# Fitting an antibody to a head decoration protein

The target was a head decoration protein from Pseudoalteromonas. Its binding site consisted largely of loops, including the stretches around Pro30, Thr65 and Asn89, with a few helix and strand residues alongside.

Target sequence: MEQLIHEQLTAGDRPLTQNTGTFETSQTLPKLTPLGRVTATGNLKKWEPAANDGTQFAKFLTVGTVDTATGAKAAPYYDGGHFNTDLINWPAGATDAQKLGAFDGTPIAIGKVLE

The binder was an antibody Fv. Its residues are labelled HC (heavy chain) or LC (light chain) and numbered sequentially along each chain; residues without a chain label belong to the target.

Starting design: VH: QVQLVQSGAEVKKPGSSVKVSCKASGYTITERETHWVRQAPGQGLEWIGYIDPETGLTEYNQNFKDKATITADESTNTAYMELSSLRSEDTAFYFCAREYRRLDYWGQGTTVTVSS VL: DIQLTQSPSSLSASVGDRVTMSCKSSQSHIDGDNLPKYIAWYQQKPGKAPKLLIYWGSKLQSGVPSRFSGSGSGTDFTLTISSLQPEDIATYYCHQSVFYDTFGGGTKLEIK

This is the structural model for those sequences.
């Protein structure tokens, strides 16, 4: 049986979709970092499960490296696709249960690539 | 069957520019990132940057942000790196590499020599 | 920036020896245990382009002999050659791709 090999960042055949958004200042984010949206501003921040500003809900992933140490800037983010969970830069302390359910109800799905 | 073939050696004067090509075969360049890496004589590897041709995203090592410009042309299946304002310390081998899982296929290298 | 420090800078060993070399990272931007999956190892022979040996910290690239293995966790990574062969004369580089890309300074391997 032929093994299906997708792009290294994907776990399936769901099309990757992207958008552009404003990332709040004071962040240094690797690629494939889970993101939430700040309810009050619509700006993007690293997913923080313990937050209460809207960013406790994972919605997106960074496309490339994002560095806003010197100020907020616009950058691309993934808003859809099927991603390999092993390549996602999960926050420190995220449990397996939190990772499994992080993107529930979003156009992003996670899983493992069959090798 | 995946292969990256780079343009030939270049000898340039300080202050000029050079554009190195990297032609892909065995895949379509919009499927993968193309990275550029330099190696000065007798030195280690130094990452320059990459292009994701599907999205147009580029990222650069901070040492190269004002030096290098990375582009791609899907119609010719070719990536390019242009170096501007050349100086003698830009004398090096320059490699392109495809990214799939990591840098799995590399071009043969292009020598750029900058001499006054 | 993530710095990678390789040691030793050079080493010499006999055919058949088990050889290990080290790569240590500075860690300033990485959450959790994410760094190992972004570590790769390359072999470069004189006058040639680098060749990928190990990706995702420990996965062997297709066509690479099984005597090569990668391991490590946290910020400490090791490339091992279980039984050194004459064709393994090369410089070996570790590489991270989690926050931009960085190569280590290399370990030059020679055969006695």
């Amino acid at each position: 049986m032929e093994q299906l090999i997708h792009e290294q960042l994907t776990a399936g055949d769901r099309p990757l979709t992207q958008n552009t958004g404003t990332f709040e200042t004071s962040q240094t984010l690797p690629k494939l970092t889970p993101l939430g949206r700040v309810t009050a501003t619509g700006n993007l921040k690293k997913w923080e499960p313990a937050a209460n500003d809207g960013t406790q809900f994972a919605k997106f992933l960074t496309v490339g490296t994002v560095d806003t140490a010197t100020g907020a800037k616009a950058a691309p983010y993934y808003d859809g696709g099927h991603f390999n969970t092993d390549l996602i830069n999960w926050p420190a302390g995220a449990t397996d249960a939190q990772k499994l359910g992080a993107f529930d109800g979003t156009p992003i799905a996670i899983g493992k690539v069959l090798e | 069957q995946v292969q990256l073939v780079q343009s030939g050696a270049e000898v340039k004067k300080p202050g000029s520019s050079v554009k190195v090509s990297c032609k892909a075969s065995g895949y379509t360049i919009t499927e993968r990132e193309t990275h550029w890496v330099r190696q000065a004589p007798g030195q280690g590897l130094e990452w320059i940057g990459y292009i994701d041709p599907e999205t147009g995203l580029t990222e650069y090592n901070q040492n190269f942000k004002d030096k290098a410009t990375i582009t791609a042309d899907e119609s010719t299946n070719t990536a390019y790196m242009e170096l501007s304002s050349l100086r003698s310390e830009d004398t090096a081998f320059y490699f392109c590499a495809r990214e799939y899982r990591r840098l799995d296929y590399w071009g043969q290298g292009t020598t750029v020599t900058v001499s006054s | 920036d993530i710095q990678l420090t390789q040691s030793p800078s050079s080493l010499s060993a006999s055919v058949g020896d088990r050889v290990t070399m080290s790569c240590k990272s500075s860690q300033s931007h990485i959450d959790g245990d994410n760094l190992p999956k972004y570590i790769a190892w390359y072999q470069q022979k004189p006058g040639k382009a680098p060749k990928l040996l190990i990706y995702w910290g420990s996965k062997l690239q297709s066509g690479v002999p099984s005597r090569f293995s990668g391991s490590g966790s946290g910020t400490d990574f090791t490339l091992t050659i279980s039984s050194l062969q004459p064709e393994d004369i090369a410089t070996y580089y570790c590489h991270q791709s989690v926050f931009y890309d960085t190569f280590g300074g290399g370990t030059k391997l020679e055969i006695k």

All structures and binding outcomes here came from computation, and none was measured. Each candidate was built on the current lead and compared with it.

## LC Asp31Glu and LC Gly32Tyr

This pair was predicted to boost binding and became the current lead. LC Glu31 kept the salt bridge to Lys46 but gave up the packing on Pro91 and Ala92. LC Gly32 had only grazed Ala92, whereas tyrosine packed against Pro30 and Lys46. That added surface plausibly helped, though neither mutation was tested alone.

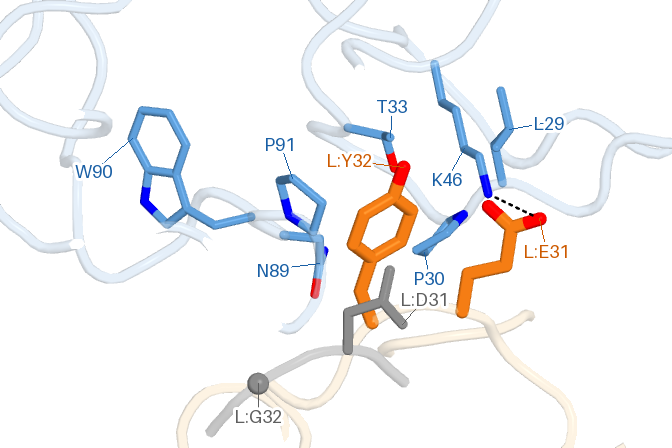
LC Asp31Glu and Gly32Tyr near Pro30 and Lys46, with old side chains gray, new ones orange and target residues blue. Throughout, dashed lines are the polar contacts of just the one model drawn; a bond that most other predictions lack is treated as absent in the text.

## LC His29Leu and LC Asn34Tyr

Predicted affinity decreased. Neither residue at LC 29 held a steady contact. LC Tyr34 packed on Asp86, Leu87 and Trp90, but the asparagine's hydrogen bonds to the backbone of Asp86 and Ile88 disappeared, as did one from LC Tyr38 to Leu87. Packing seemed a poor trade for those bonds.

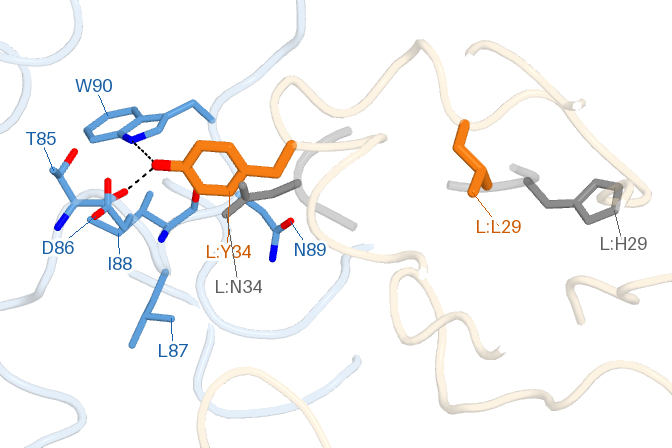
LC Asn34Tyr and His29Leu, with target residues Thr85 to Trp90.

## HC Glu33Tyr, LC Trp56Asp and LC Tyr100Leu

This candidate was predicted to bind far worse, and it could not be placed reliably on the target. The mutations removed HC Glu33's salt bridge to Lys31, LC Trp56's ring against Leu87 and LC Tyr100's ring against Thr65. Any of these losses could have mattered.

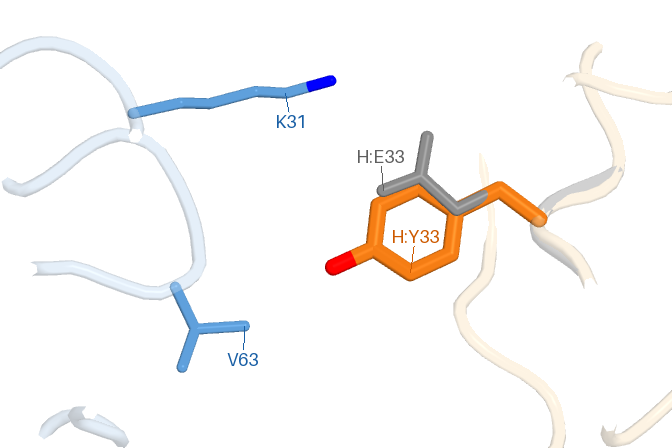
HC Glu33Tyr laid onto the lead's pose, near Lys31 and Val63.

## LC Tyr32Pro and LC Lys37Asn

Computed binding stayed about level, so the lead was kept. LC Pro32 lost the packing on Pro30 and Lys46, while LC Asn37 replaced packing on Asp86 with a hydrogen bond to its backbone. New contacts with Thr28, Trp90 and Ala92 elsewhere in the loop may have compensated.

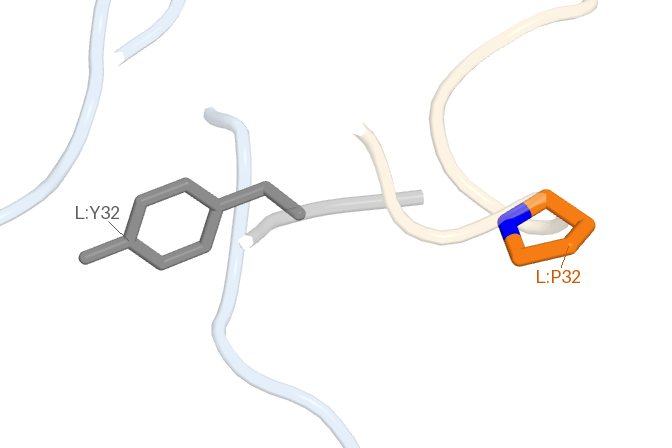
LC Tyr32Pro, with no target residue close enough to draw.

## LC Glu31Asp, LC Val98Glu and LC Tyr100His

These mutations were predicted to diminish binding. The binder shifted, and the shorter LC Asp31 made no salt bridge to Lys46, although aspartate had managed one in the starting design. LC Glu98 only brushed Pro30, LC His100 scarcely reached Thr65, and HC Glu59 stopped packing on Gly64 and Thr65.

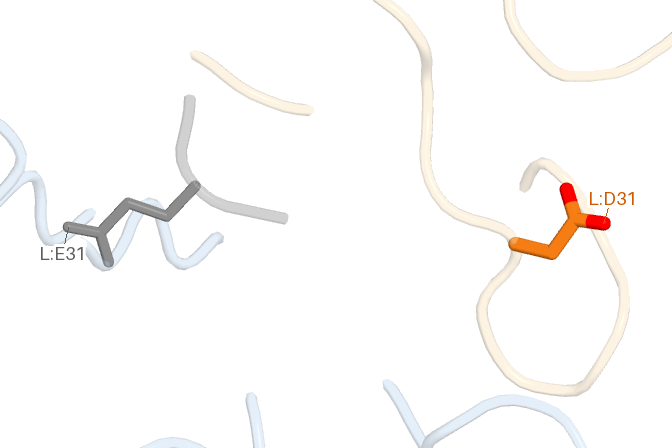
LC Glu31Asp, with no target residue within drawing range.

## LC Lys37His, LC Tyr38Phe and LC Tyr100Lys

Computed binding went down sharply, leaving no trustworthy pose. LC Tyr38 had hydrogen-bonded to Asn89 and the Leu87 backbone, and phenylalanine lacks its hydroxyl. The residues packing on Asp86 and Thr65 changed too, so the cause remained open.

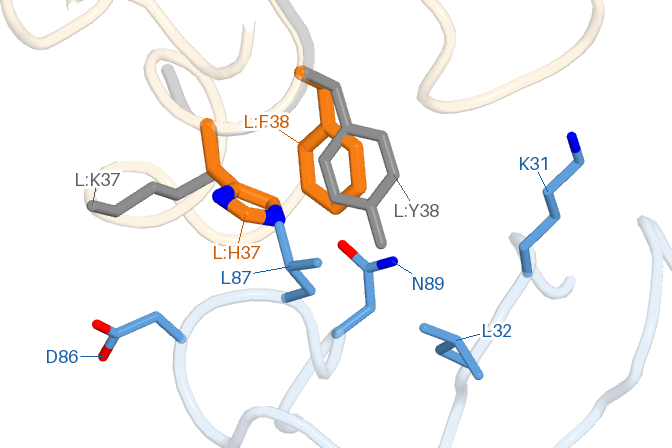
LC Tyr38Phe and Lys37His laid onto the lead's pose, near Asp86, Leu87 and Asn89.

## LC Tyr32Pro, LC Asn34Glu and LC Tyr38Leu

Predicted affinity decreased steeply, again without a dependable pose. Proline at LC 32 had been tolerated in another combination, which cast suspicion on the other two mutations. Both replaced hydrogen-bond donors facing the Asp86 to Asn89 stretch, and glutamate may also have been repelled by Asp86.

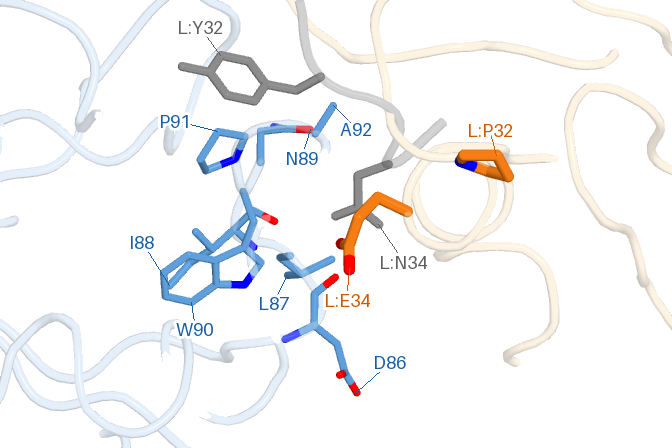
LC Asn34Glu and Tyr32Pro laid onto the lead's pose, beside Asp86 to Ala92.

## HC Thr55Val, LC Asp33Gly and LC Val98Tyr

The trio was predicted to bind better and took over as the current lead. HC Thr55 had hardly met Gln18, but valine packed on the nonpolar Val63 and Pro76. LC Tyr98 turned glancing contacts into packing on Pro30 and Asn89, while LC 33 still lacked a steady contact. Better filling at two spots was a likely explanation.

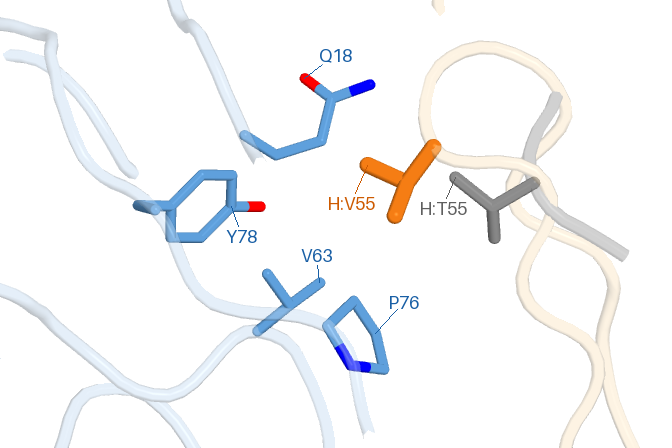
HC Thr55Val among Gln18, Val63, Pro76 and Tyr78.

## HC Val55Ser and LC Lys37Tyr

This pair was predicted to diminish binding greatly. Small, polar HC Ser55 lost Val63 and Pro76 and only skimmed Gln18, much as threonine had, suggesting that this patch preferred a nonpolar partner. LC Tyr37 made little contact, like the lysine before it, but could not be cleared of blame.

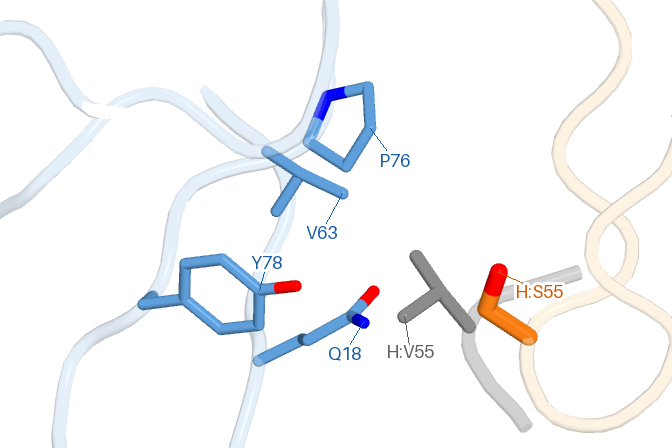
HC Val55Ser among Gln18, Val63, Pro76 and Tyr78.

## HC Glu31Lys, HC Arg32Phe and LC Glu31Met

Predicted affinity increased, making this the current lead. Yet none of the new residues touched the target steadily. The old HC pair's contacts with Leu4, Ile5 and His6 vanished, along with LC Glu31's salt bridge to Lys46.

The gain may have come from a shift in pose. LC Tyr32 now hydrogen-bonded to the Trp47 backbone and made a backbone-to-backbone bond with Ala92, while LC Trp56 packed on Asp86. HC Val55 left Val63, and LC Tyr38 lost its bond to Leu87.

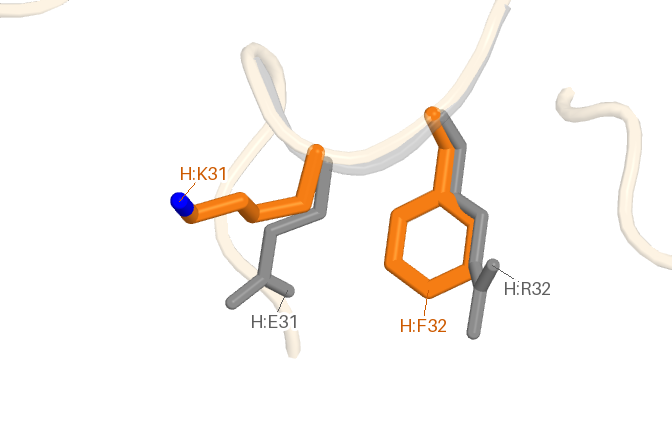
HC Glu31Lys and Arg32Phe, with no target residue near enough to show.

## HC Glu59Leu and LC Gly33Gln

Computed binding went down a long way. HC Leu59 still packed on Thr65 but could not reproduce the glutamate's hydrogen bonds to its side chain and backbone. LC Gln33 only grazed Trp90, and its bulk may have disturbed the loop: the pose moved, and LC Tyr32 lost its Trp47 bond and Pro91 packing.

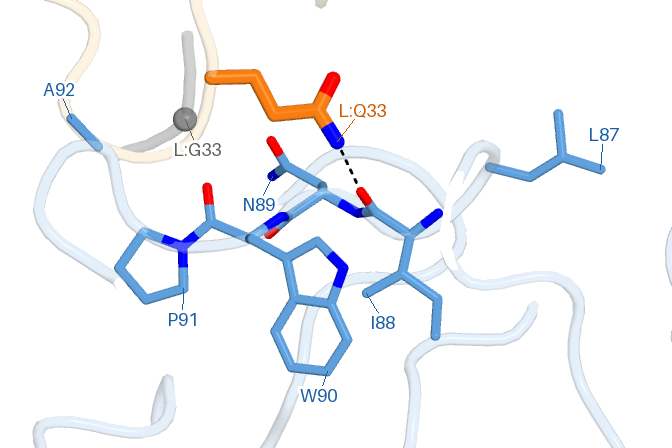
LC Gly33Gln beside Leu87 to Ala92.

## HC Tyr100Asn, LC Tyr32Glu and LC Asn34Leu

The candidate was predicted to bind much worse. HC Asn100 lost the tyrosine's hydrogen bond to Glu7. LC Tyr32 had packed on Thr33, Lys46, Trp47, Asn89 and Pro91, and glutamate exchanged all that for a salt bridge to Lys46. LC Leu34, like the asparagine, made only slight contact.

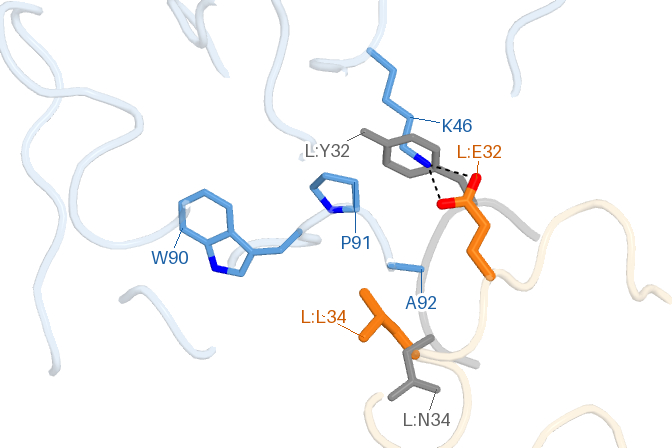
LC Tyr32Glu and Asn34Leu near Lys46, Trp90, Pro91 and Ala92.

## HC Leu57Phe and HC Arg101Tyr

These two were predicted to diminish binding. HC Phe57 kept Val63 and Gly64 and added Pro76. HC Arg101 had barely reached Glu115, whereas tyrosine packed on Asp86 and Leu87 and hydrogen-bonded to the backbone of Leu87 and Ile88. The richer contacts did not explain the decline.

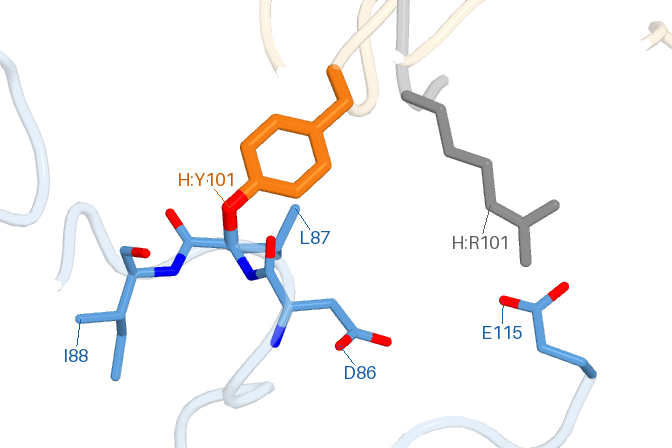
HC Arg101Tyr near Asp86, Leu87, Ile88 and Glu115.

## HC Arg101Tyr and LC Tyr32Glu

Predicted affinity decreased. HC Tyr101 packed on Leu87, and LC Glu32 again traded the ring's broad contacts for a salt bridge to Lys46. Both mutations also removed positive charge or added negative charge, a possible drawback near this site's acidic residues.

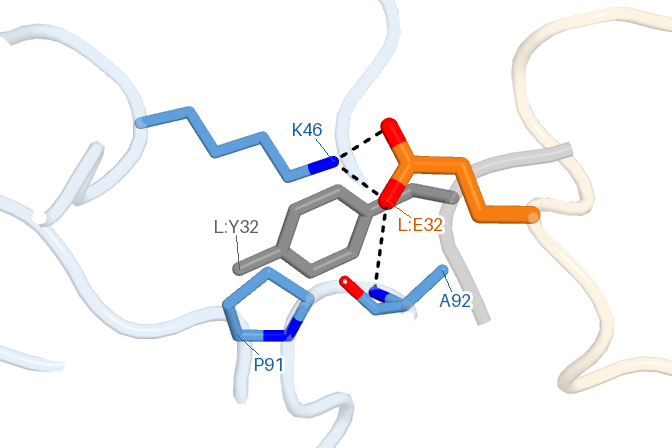
LC Tyr32Glu near Lys46, Pro91 and Ala92.

## HC Tyr100Asn and LC Asn34Leu

This combination was predicted to bind far worse. HC Asn100 packed on His6 and Glu7 and bonded to the Glu7 backbone, but LC Leu34 found no steady partner. The binder shifted, and LC Tyr32, though unmutated, lost its packing on Thr33 and Lys46 and its Trp47 bond.

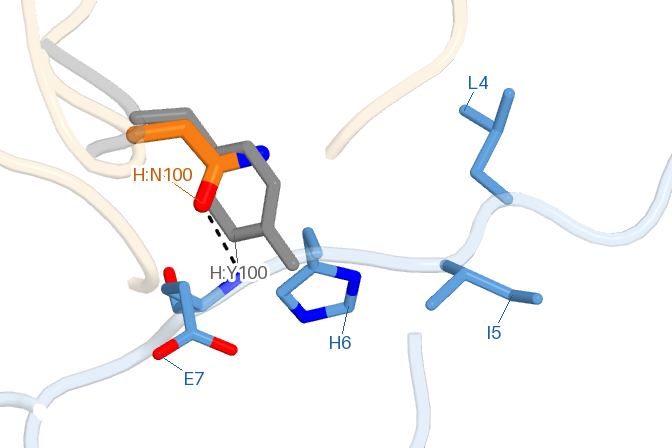
HC Tyr100Asn beside Leu4, Ile5, His6 and Glu7.

## LC Tyr32Glu and LC Asn34Leu

Computed binding went down heavily. In a shifted pose, neither new residue held a steady contact, even with Lys46, and LC Tyr98 came off Asn89.

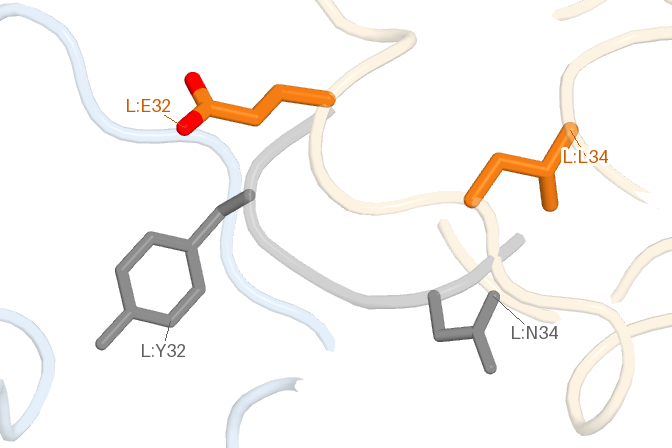
LC Tyr32Glu and Asn34Leu, with no target residue close enough to appear.

## HC Leu57Phe and LC Asn34Leu

The pair was predicted to diminish binding severely. HC Phe57 again added Pro76, but the pose moved and LC Tyr32 lost the same contacts with Thr33, Lys46 and Trp47. Every candidate carrying LC Leu34 had fared far worse, although it was never tested alone. Since LC Asn34 only brushed Trp90 in this lead, its role may have been to shape the loop.

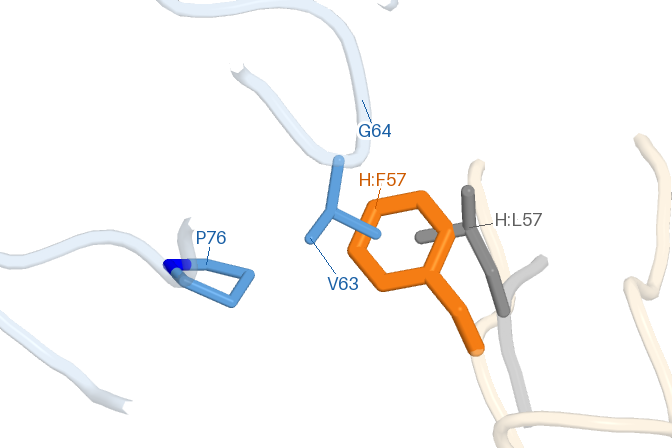
HC Leu57Phe near Val63, Gly64 and Pro76.

## What the predictions favored

The best design carried HC Glu31Lys, Arg32Phe and Thr55Val, with LC Asp31Met, Gly32Tyr, Asp33Gly and Val98Tyr. It was predicted to bind far better than the starting design, with a confidently modelled interface.

Final design: VH: QVQLVQSGAEVKKPGSSVKVSCKASGYTITKFETHWVRQAPGQGLEWIGYIDPEVGLTEYNQNFKDKATITADESTNTAYMELSSLRSEDTAFYFCAREYRRLDYWGQGTTVTVSS VL: DIQLTQSPSSLSASVGDRVTMSCKSSQSHIMYGNLPKYIAWYQQKPGKAPKLLIYWGSKLQSGVPSRFSGSGSGTDFTLTISSLQPEDIATYYCHQSYFYDTFGGGTKLEIK

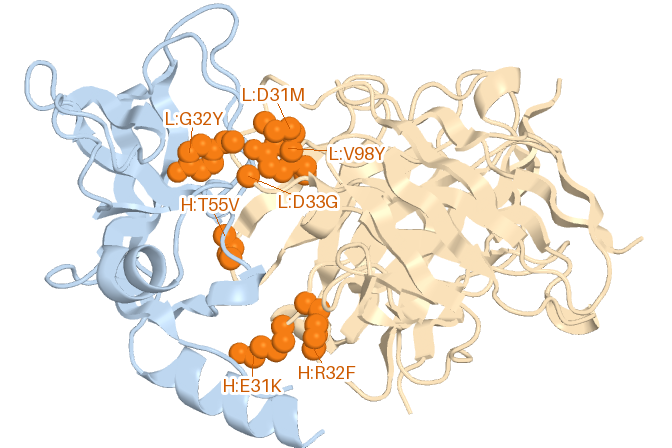
The final complex, with the target pale blue, the binder pale orange and mutated side chains as orange spheres.

The predictions favored aromatic side chains across the target's loops: LC Tyr32 against Lys46, Trp47 and Pro91, LC Tyr98 on Pro30 and Asn89, LC Trp56 on Asp86, and LC Phe99 and Tyr100 on Thr65. Nonpolar residues suited the Val63 region, with leucine at HC 57 and valine at HC 55.

Polar contacts completed the modelled interface. HC Glu33 and Glu99 formed salt bridges with Lys31, while hydrogen bonds joined HC Glu59 to Thr65, HC Tyr100 to Glu7, and LC Lys37 to the backbone of Asp86 and Ile88.

Because mutations always came in groups, the warnings are inferences. The predictions favored keeping LC Gly33, Asn34 and Tyr38, and avoiding serine at HC 55, leucine at HC 59 and extra aromatic bulk at HC 57 and 101. They also argued against giving up LC Tyr32's broad packing for a single salt bridge.